Designing a minibinder against a DUF669 domain-containing protein

The surface this binder covers is a short helix of the target, rich in aromatic and polar side chains, together with nearby loops and the edge of a strand. The target is a DUF669 domain-containing protein from Veillonella seminalis, and the binder is a helical chain of 86 residues.

Target sequence: MIQIKTDKRQGYMTDGGKKVPYGVYKCVVTAIGVDYTGNVPYFYLKVKVLTGEHRDEYINIYQAIDTGYGIWVVNRWLQALHDNISVEFKNYQSYTELIQTILATIKDKTVFTIDYQKDNVSLVKEG

Starting binder: GLTFLDLLKRYGGGNPEILKSFFAPENREKPVKEMKKHFTEEERKVIKDSLENDPEEIKKYLEELSSDPKLFDLFTEFRDYVLKNL

Predicted starting complex, target first:
Amino acid sequence: MIQIKTDKRQGYMTDGGKKVPYGVYKCVVTAIGVDYTGNVPYFYLKVKVLTGEHRDEYINIYQAIDTGYGIWVVNRWLQALHDNISVEFKNYQSYTELIQTILATIKDKTVFTIDYQKDNVSLVKEG
Amino acid sequence: GLTFLDLLKRYGGGNPEILKSFFAPENREKPVKEMKKHFTEEERKVIKDSLENDPEEIKKYLEELSSDPKLFDLFTEFRDYVLKNL
Repeated sequence: MIQIKTDKRQGYMTDGGKKVPYGVYKCVVTAIGVDYTGNVPYFYLKVKVLTGEHRDEYINIYQAIDTGYGIWVVNRWLQALHDNISVEFKNYQSYTELIQTILATIKDKTVFTIDYQKDNVSLVKEG
Repeated sequence: GLTFLDLLKRYGGGNPEILKSFFAPENREKPVKEMKKHFTEEERKVIKDSLENDPEEIKKYLEELSSDPKLFDLFTEFRDYVLKNL
């Protein structure tokens, strides 16, 4: 069982605004999940931009979830993606299953506005 | 507006280890930066007021999640830090 760590520094990673510049975009979510192939588990969030100059381009966001703070950050994003579901973390397996359930509800159809900045990423459901 | 207890319930995942990490002194600046990035000044005032004026409901919630007194001790230190720096 992977244990949550309390004292590890955390941050999330993006492509640094190189392909799609930082800004505000209408988007759909094409993928969310947990990547276990590296040194620590990483949550990933991939969105496709729907309008404007960068239409059909992707924004990729990653957050390590080996610490409780990292999981807190991802929980905030998951609540933004589906605010009517309680997001619980019992273990990594059930958390990954919850994430896939959320994806199935929203994938390629629910429209969000993403505020994509160097130090801050937030999503708001459009309607 | 969301109170601090609302944040714990929404983002803490019902898991005391997440909260211990969130409150931990080695993470001390991160929760303040997070709140400043994601909440307006008005929203932060609601969070701050709930931390200052109503800690007993928060303490009750933490006791329901865990019998470990370390969680409460960490919350007390975290509360003092956030009230000063948020």

All structures and effects on binding here are computed, and none has been tested by experiment. Each trial changes the incumbent, the best design so far, and is compared with it.

1. Q: What does Leu8Ile + Ile18Met + Glu34Trp do across the binder's first three helices? A: It brings a large predicted loss. In the incumbent, Leu8 and Ile18 lie against target Trp72, and Glu34 forms a salt bridge with target Arg76. Tryptophan cannot supply that negative charge, but the variant has no reliable placement, so the cause stays open.

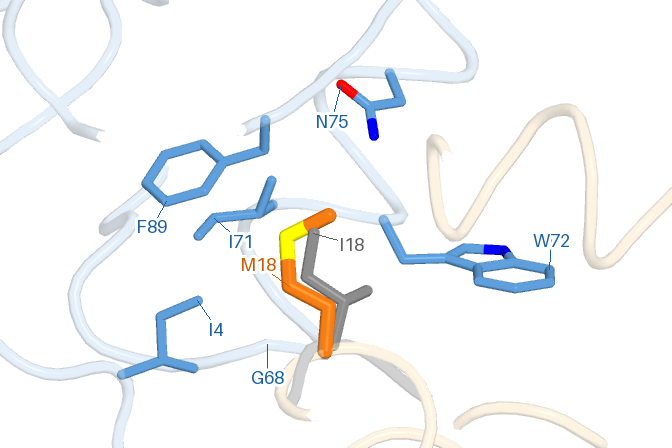
Ile18Met, overlaid on the earlier pose near target Ile71, Trp72 and Phe89, with the old side chain gray, the new one orange and target residues blue. Only one of the repeated predictions is pictured each time, with dashes for its possible hydrogen bonds; the text goes by what most predictions agree on, which may be fewer bonds.

2. Q: How does Leu8Lys + Tyr11Leu + Gly13Pro fare, in helix 1 and the following loop? A: The predicted loss is large, and the pose is uncertain. Tyr11 had spanned target Trp72, Asn75, Arg76 and Gln79, while Gly13 made a backbone hydrogen bond with target Phe89. Leucine has less reach, proline restricts the backbone, and lysine brings charge to a hydrophobic contact; any could contribute.

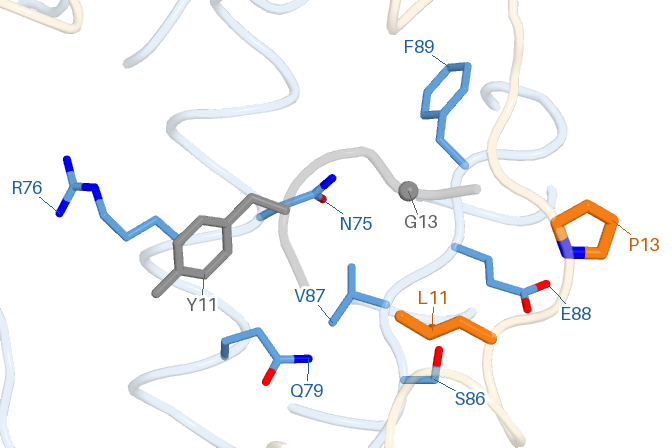
Tyr11Leu and Gly13Pro, overlaid on the earlier pose near target Asn75, Arg76 and Phe89.

3. Q: What about Ile18Leu + Glu34Trp, in helices 2 and 3? A: Another large predicted loss follows, without a dependable pose. As in trial 1, the acid facing target Arg76 is gone. That makes Glu34Trp a suspect, though position 18 changes both times too.

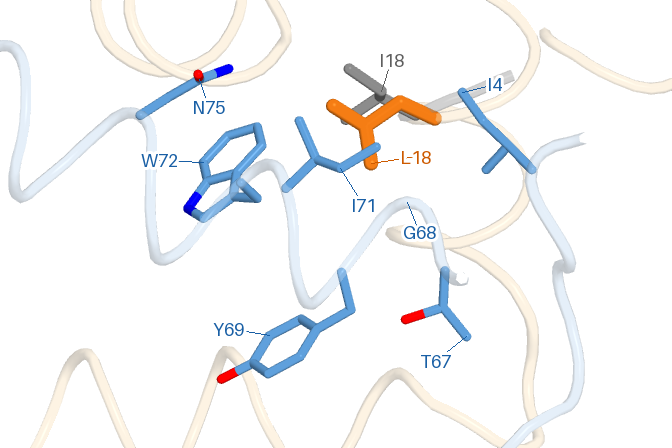
Ile18Leu, overlaid on the earlier pose near target Gly68, Ile71 and Trp72.

4. Q: What comes of Glu34Asp + His38Asn, a turn apart in helix 3? A: This is a predicted gain, and it becomes the incumbent. The shorter Asp34 keeps the salt bridge to target Arg76. Where histidine only rested against that arginine, Asn38 also hydrogen-bonds to it and to target Asn120. Compact polar groups seem to suit this patch, enough to offset a lost contact between binder Glu17 and target Ile4.

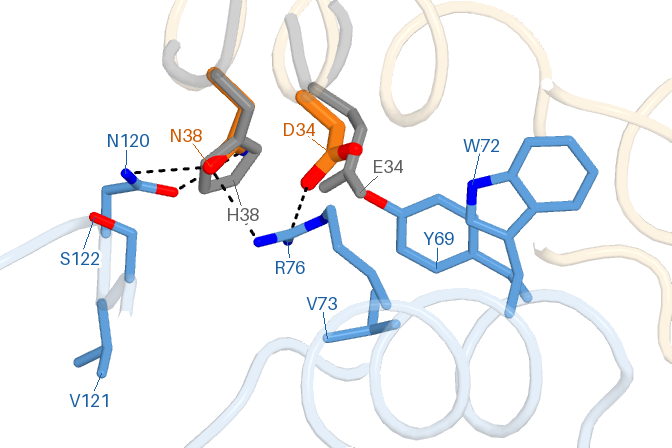
Glu34Asp and His38Asn beside target Trp72, Arg76 and Asn120.

5. Q: Where does Ser21Asn + Phe22Ile + Asn38His lead, in helices 2 and 3? A: It leads to a large predicted loss, with no trustworthy pose. Ser21 had hydrogen-bonded to the backbone of target Gly68 and Tyr69, and Phe22 lay against target Tyr69 and Trp72. Both are altered, and Asn38's newly acquired hydrogen bonds are put at risk as well.

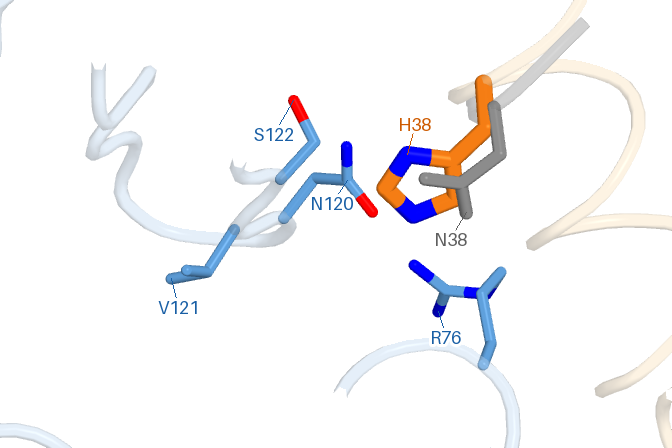
Asn38His, overlaid on the earlier pose near target Arg76 and Asn120.

6. Q: How does helix 1 take Leu7Phe + Tyr11Ala? A: The result is a large predicted loss. Both new residues still touch target Trp72, but Ala11 gives up tyrosine's contacts with target Asn75, Arg76 and Gln79. The binder shifts, and its Asn15 loses a hydrogen bond to the backbone of target Phe89. A bigger residue at 7 apparently cannot make up for a smaller one at 11.

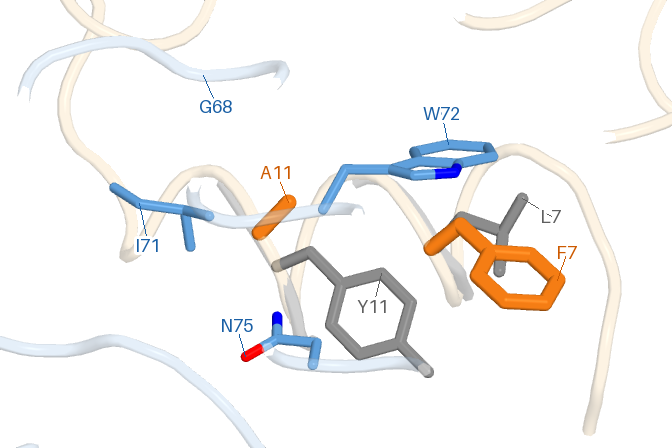
Tyr11Ala and Leu7Phe near target Trp72 and Asn75, with the old binder overlaid on the new pose.

7. Q: What is the effect of Ser21Tyr + Lys30Asp, in helices 2 and 3? A: A large loss is predicted, and the binder cannot be placed with confidence. Tyrosine may be too bulky where serine approached the target backbone at Gly68. Aspartate, meanwhile, lacks the long chain that Lys30 laid against target Tyr69.

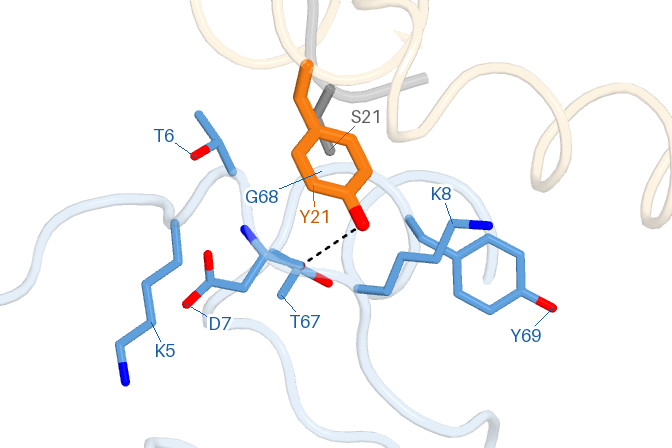
Ser21Tyr near target Thr67, Gly68 and Tyr69.

8. Q: What happens when Leu8Tyr + Tyr11Leu swaps two residues of helix 1? A: The swap gives a large predicted loss and an unresolved pose. Both original residues touched target Trp72, but only Tyr11 extended to target Arg76 and Gln79. The ring's location presumably matters more than the helix's composition.

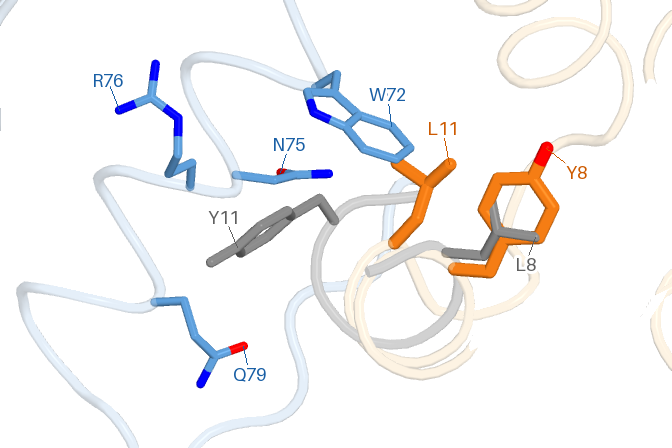
Tyr11Leu and Leu8Tyr, overlaid on the earlier pose near target Trp72, Arg76 and Gln79.

9. Q: What follows from Tyr11Phe + Ile18Val + Glu63Lys, in helices 1, 2 and 5? A: The predicted loss is large, with no convincing pose. Position 11 loses only its hydroxyl, valine offers less surface toward target Ile71 and Phe89, and Glu63 had no consistent target contact. Small deletions may add up, but the contacts do not explain so big a drop.

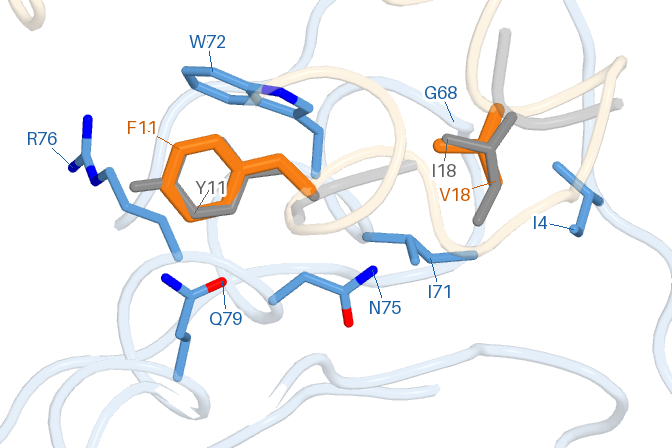
Tyr11Phe and Ile18Val near target Ile71, Trp72 and Arg76.

10. Q: How does Leu7Trp + Tyr11Gln + Gly13Phe play out, in helix 1 and its loop? A: It ends in a large predicted loss. The binder moves, and Trp7 makes no lasting target contact. Gln11 hydrogen-bonds to target Trp72 but no longer reaches Arg76 or Gln79. Phe13 settles against target Gly68 and Trp72, while binder Gly12 and Gly14 take over backbone bonding to target Phe89. New contacts need not make a better arrangement.

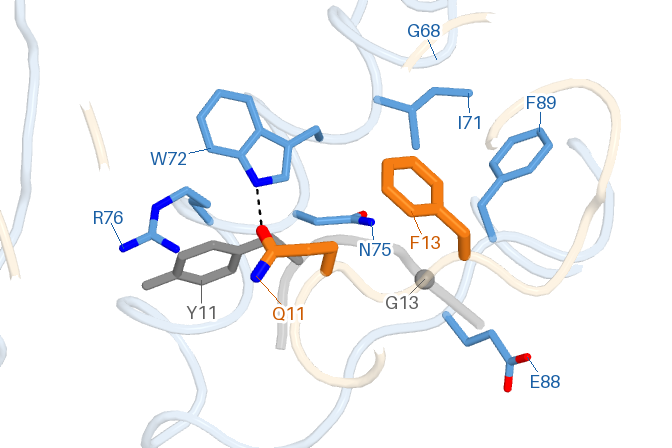
Tyr11Gln and Gly13Phe near target Gly68, Trp72 and Phe89.

11. Q: And Gly12Tyr + Lys37His, in that loop and helix 3? A: Here we get a large predicted loss and no settled pose. Gly12 only grazed target Trp72 and Asn75, and may allow a turn that tyrosine strains. Lys37 had touched target Asp119 and Asn120 and hydrogen-bonded to the former's backbone, which histidine may not reach.

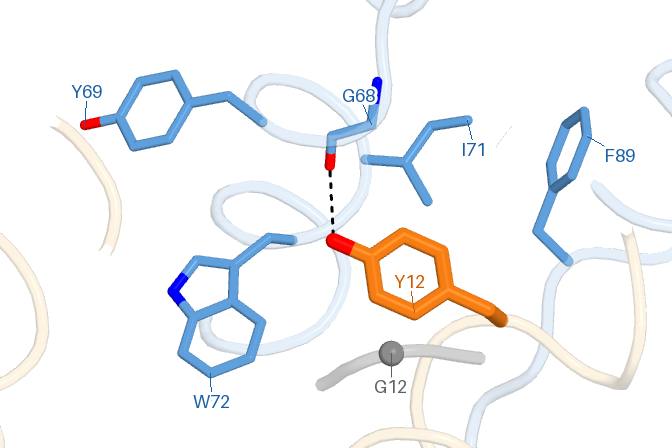
Gly12Tyr near target Ile71, Trp72 and Phe89.

12. Q: What does Pro31Val + Asp73Lys bring, in helices 3 and 6? A: A predicted gain makes this the incumbent. Val31 touches target Tyr69 less than proline did, and position 73 has no regular target contact before or after. Binder Asn27 now meets Tyr69, Phe22 trades that ring for target Gly68, and Asn38 loses its hydrogen bond to target Arg76. These contacts offer no clear explanation; helix geometry or overall charge might matter.

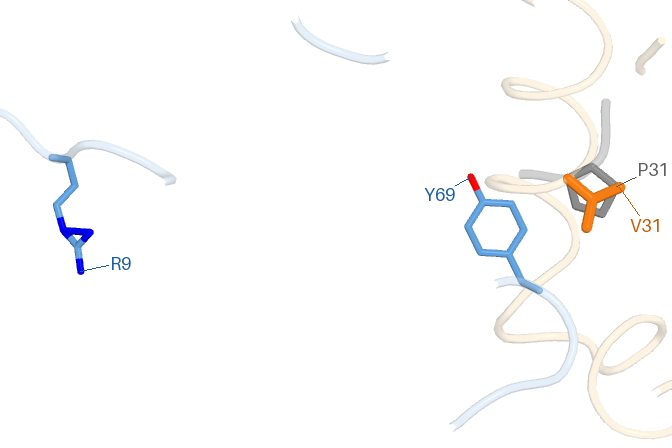
Pro31Val near target Arg9 and Tyr69.

13. Q: How does Ile18Phe + Lys37Asn + Asp49Glu compare, in helices 2, 3 and 4? A: It yields a predicted gain and is carried forward. Phe18 retains isoleucine's contacts with target Ile71 and Phe89 and extends to Asp66, Thr67 and Gly68. Asn37 still touches target Asn120 but gives up lysine's salt bridge to Asp119, while position 49 stays out of steady contact. Binder Arg10 adds a backbone hydrogen bond to target Gln79. Fuller packing by Phe18 is a plausible cause, though it is not tested alone.

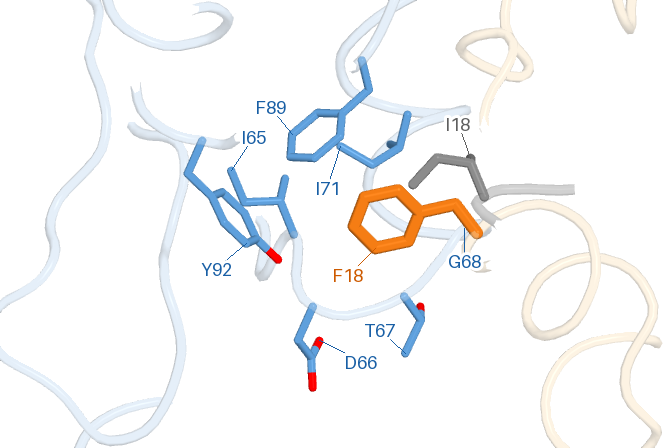
Ile18Phe among target Asp66, Thr67, Gly68, Ile71 and Phe89.

14. Q: What results from Phe4Tyr + Gly13Ser + Phe22Ile, between helices 1 and 2 inclusive? A: The outcome is a large predicted loss. Binder Tyr4 engages target Trp72 more fully, and Ile22 adds target Tyr69. Ser13, however, exchanges the backbone bond with target Phe89 for a hydrogen bond to Asn75. Binder Asn15 also loses its bond to Phe89, and Arg10 and Tyr11 let go of target Gln79. Anchoring the loop may be worth more than the added packing.

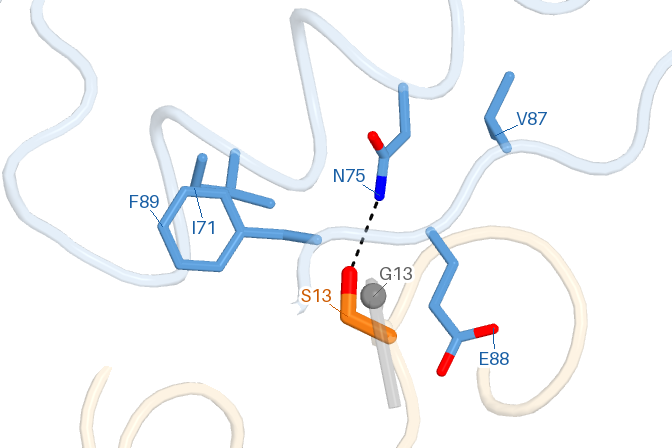
Gly13Ser near target Asn75, Glu88 and Phe89.

15. Q: What does Asn27Met + Met35Tyr do in helix 3? A: It produces a large predicted loss. The positions keep their respective target partners, Tyr69 and Trp72, and other binder residues gain packing on those rings. Yet Asp34 loses a hydrogen bond to target Trp72, and Asn38 loses one to target Arg76 that the incumbent had regained. The added bulk may displace these polar neighbors.

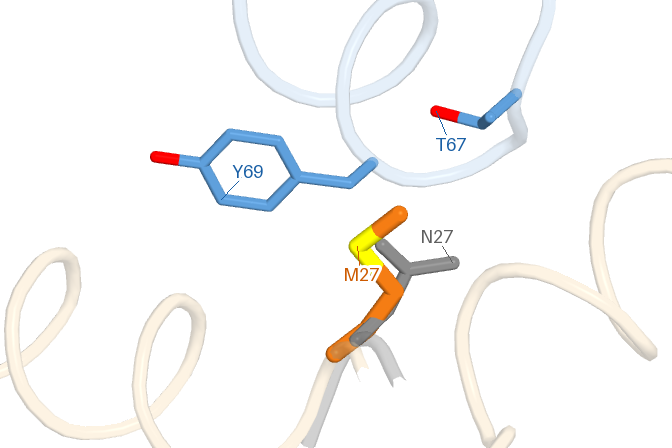
Asn27Met near target Thr67 and Tyr69.

16. Q: How does Arg10Thr + Tyr11Ser fare in helix 1? A: Its predicted loss is large, and its pose is doubtful. Arg10 had bonded to target Gln79 through its backbone, which threonine could in principle also do. Serine, though, cannot cover the stretch from target Trp72 to Gln79 as tyrosine did.

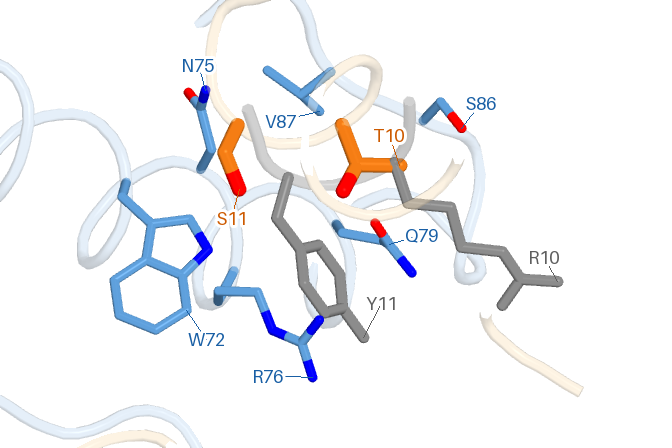
Tyr11Ser and Arg10Thr, overlaid on the earlier pose near target Trp72, Arg76 and Gln79.

The best design is that of trial 13, carrying Ile18Phe + Pro31Val + Glu34Asp + Lys37Asn + His38Asn + Asp49Glu + Asp73Lys. It shows a large predicted gain over the start, with a confidently modeled interface.

Final binder: GLTFLDLLKRYGGGNPEFLKSFFAPENREKVVKDMKNNFTEEERKVIKESLENDPEEIKKYLEELSSDPKLFKLFTEFRDYVLKNL

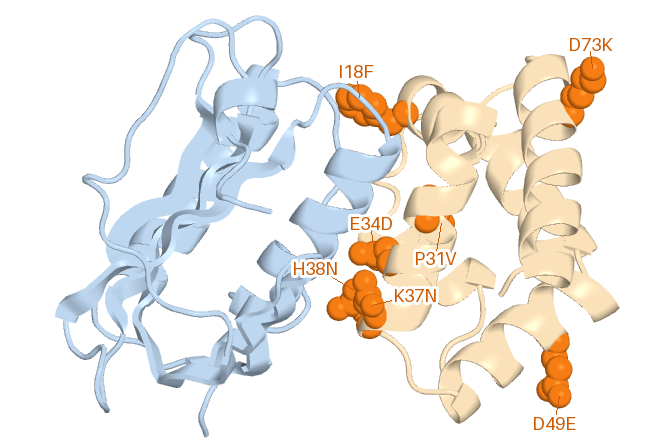
The final complex, with the target pale blue, the binder pale orange and side chains that differ from the start as orange spheres.

What does this target want? The predictions favor surrounding its Trp72 with hydrophobic side chains, here binder Leu7, Tyr11, Phe22 and Met35. Every variant lacking Tyr11 suffers a predicted loss, although each has other changes too. At binder position 18, the favored design has phenylalanine spanning target Asp66 to Gly68, Ile71 and Phe89. Binder Gly13 and Asn15 hold the backbone of target Phe89, and the small Ser21 bonds to that of target Gly68.

On the polar side, the predictions favor a short acid at binder position 34 and an amide at 38, both facing target Arg76. Binder Asn27 and Lys30 border target Tyr69, and Lys33 pairs with target Asp119. With the caution that no change is isolated, the models argue against replacing Tyr11 or the loop glycines, putting isoleucine at 22, enlarging Ser21, or adding aromatic bulk at 34 or 35.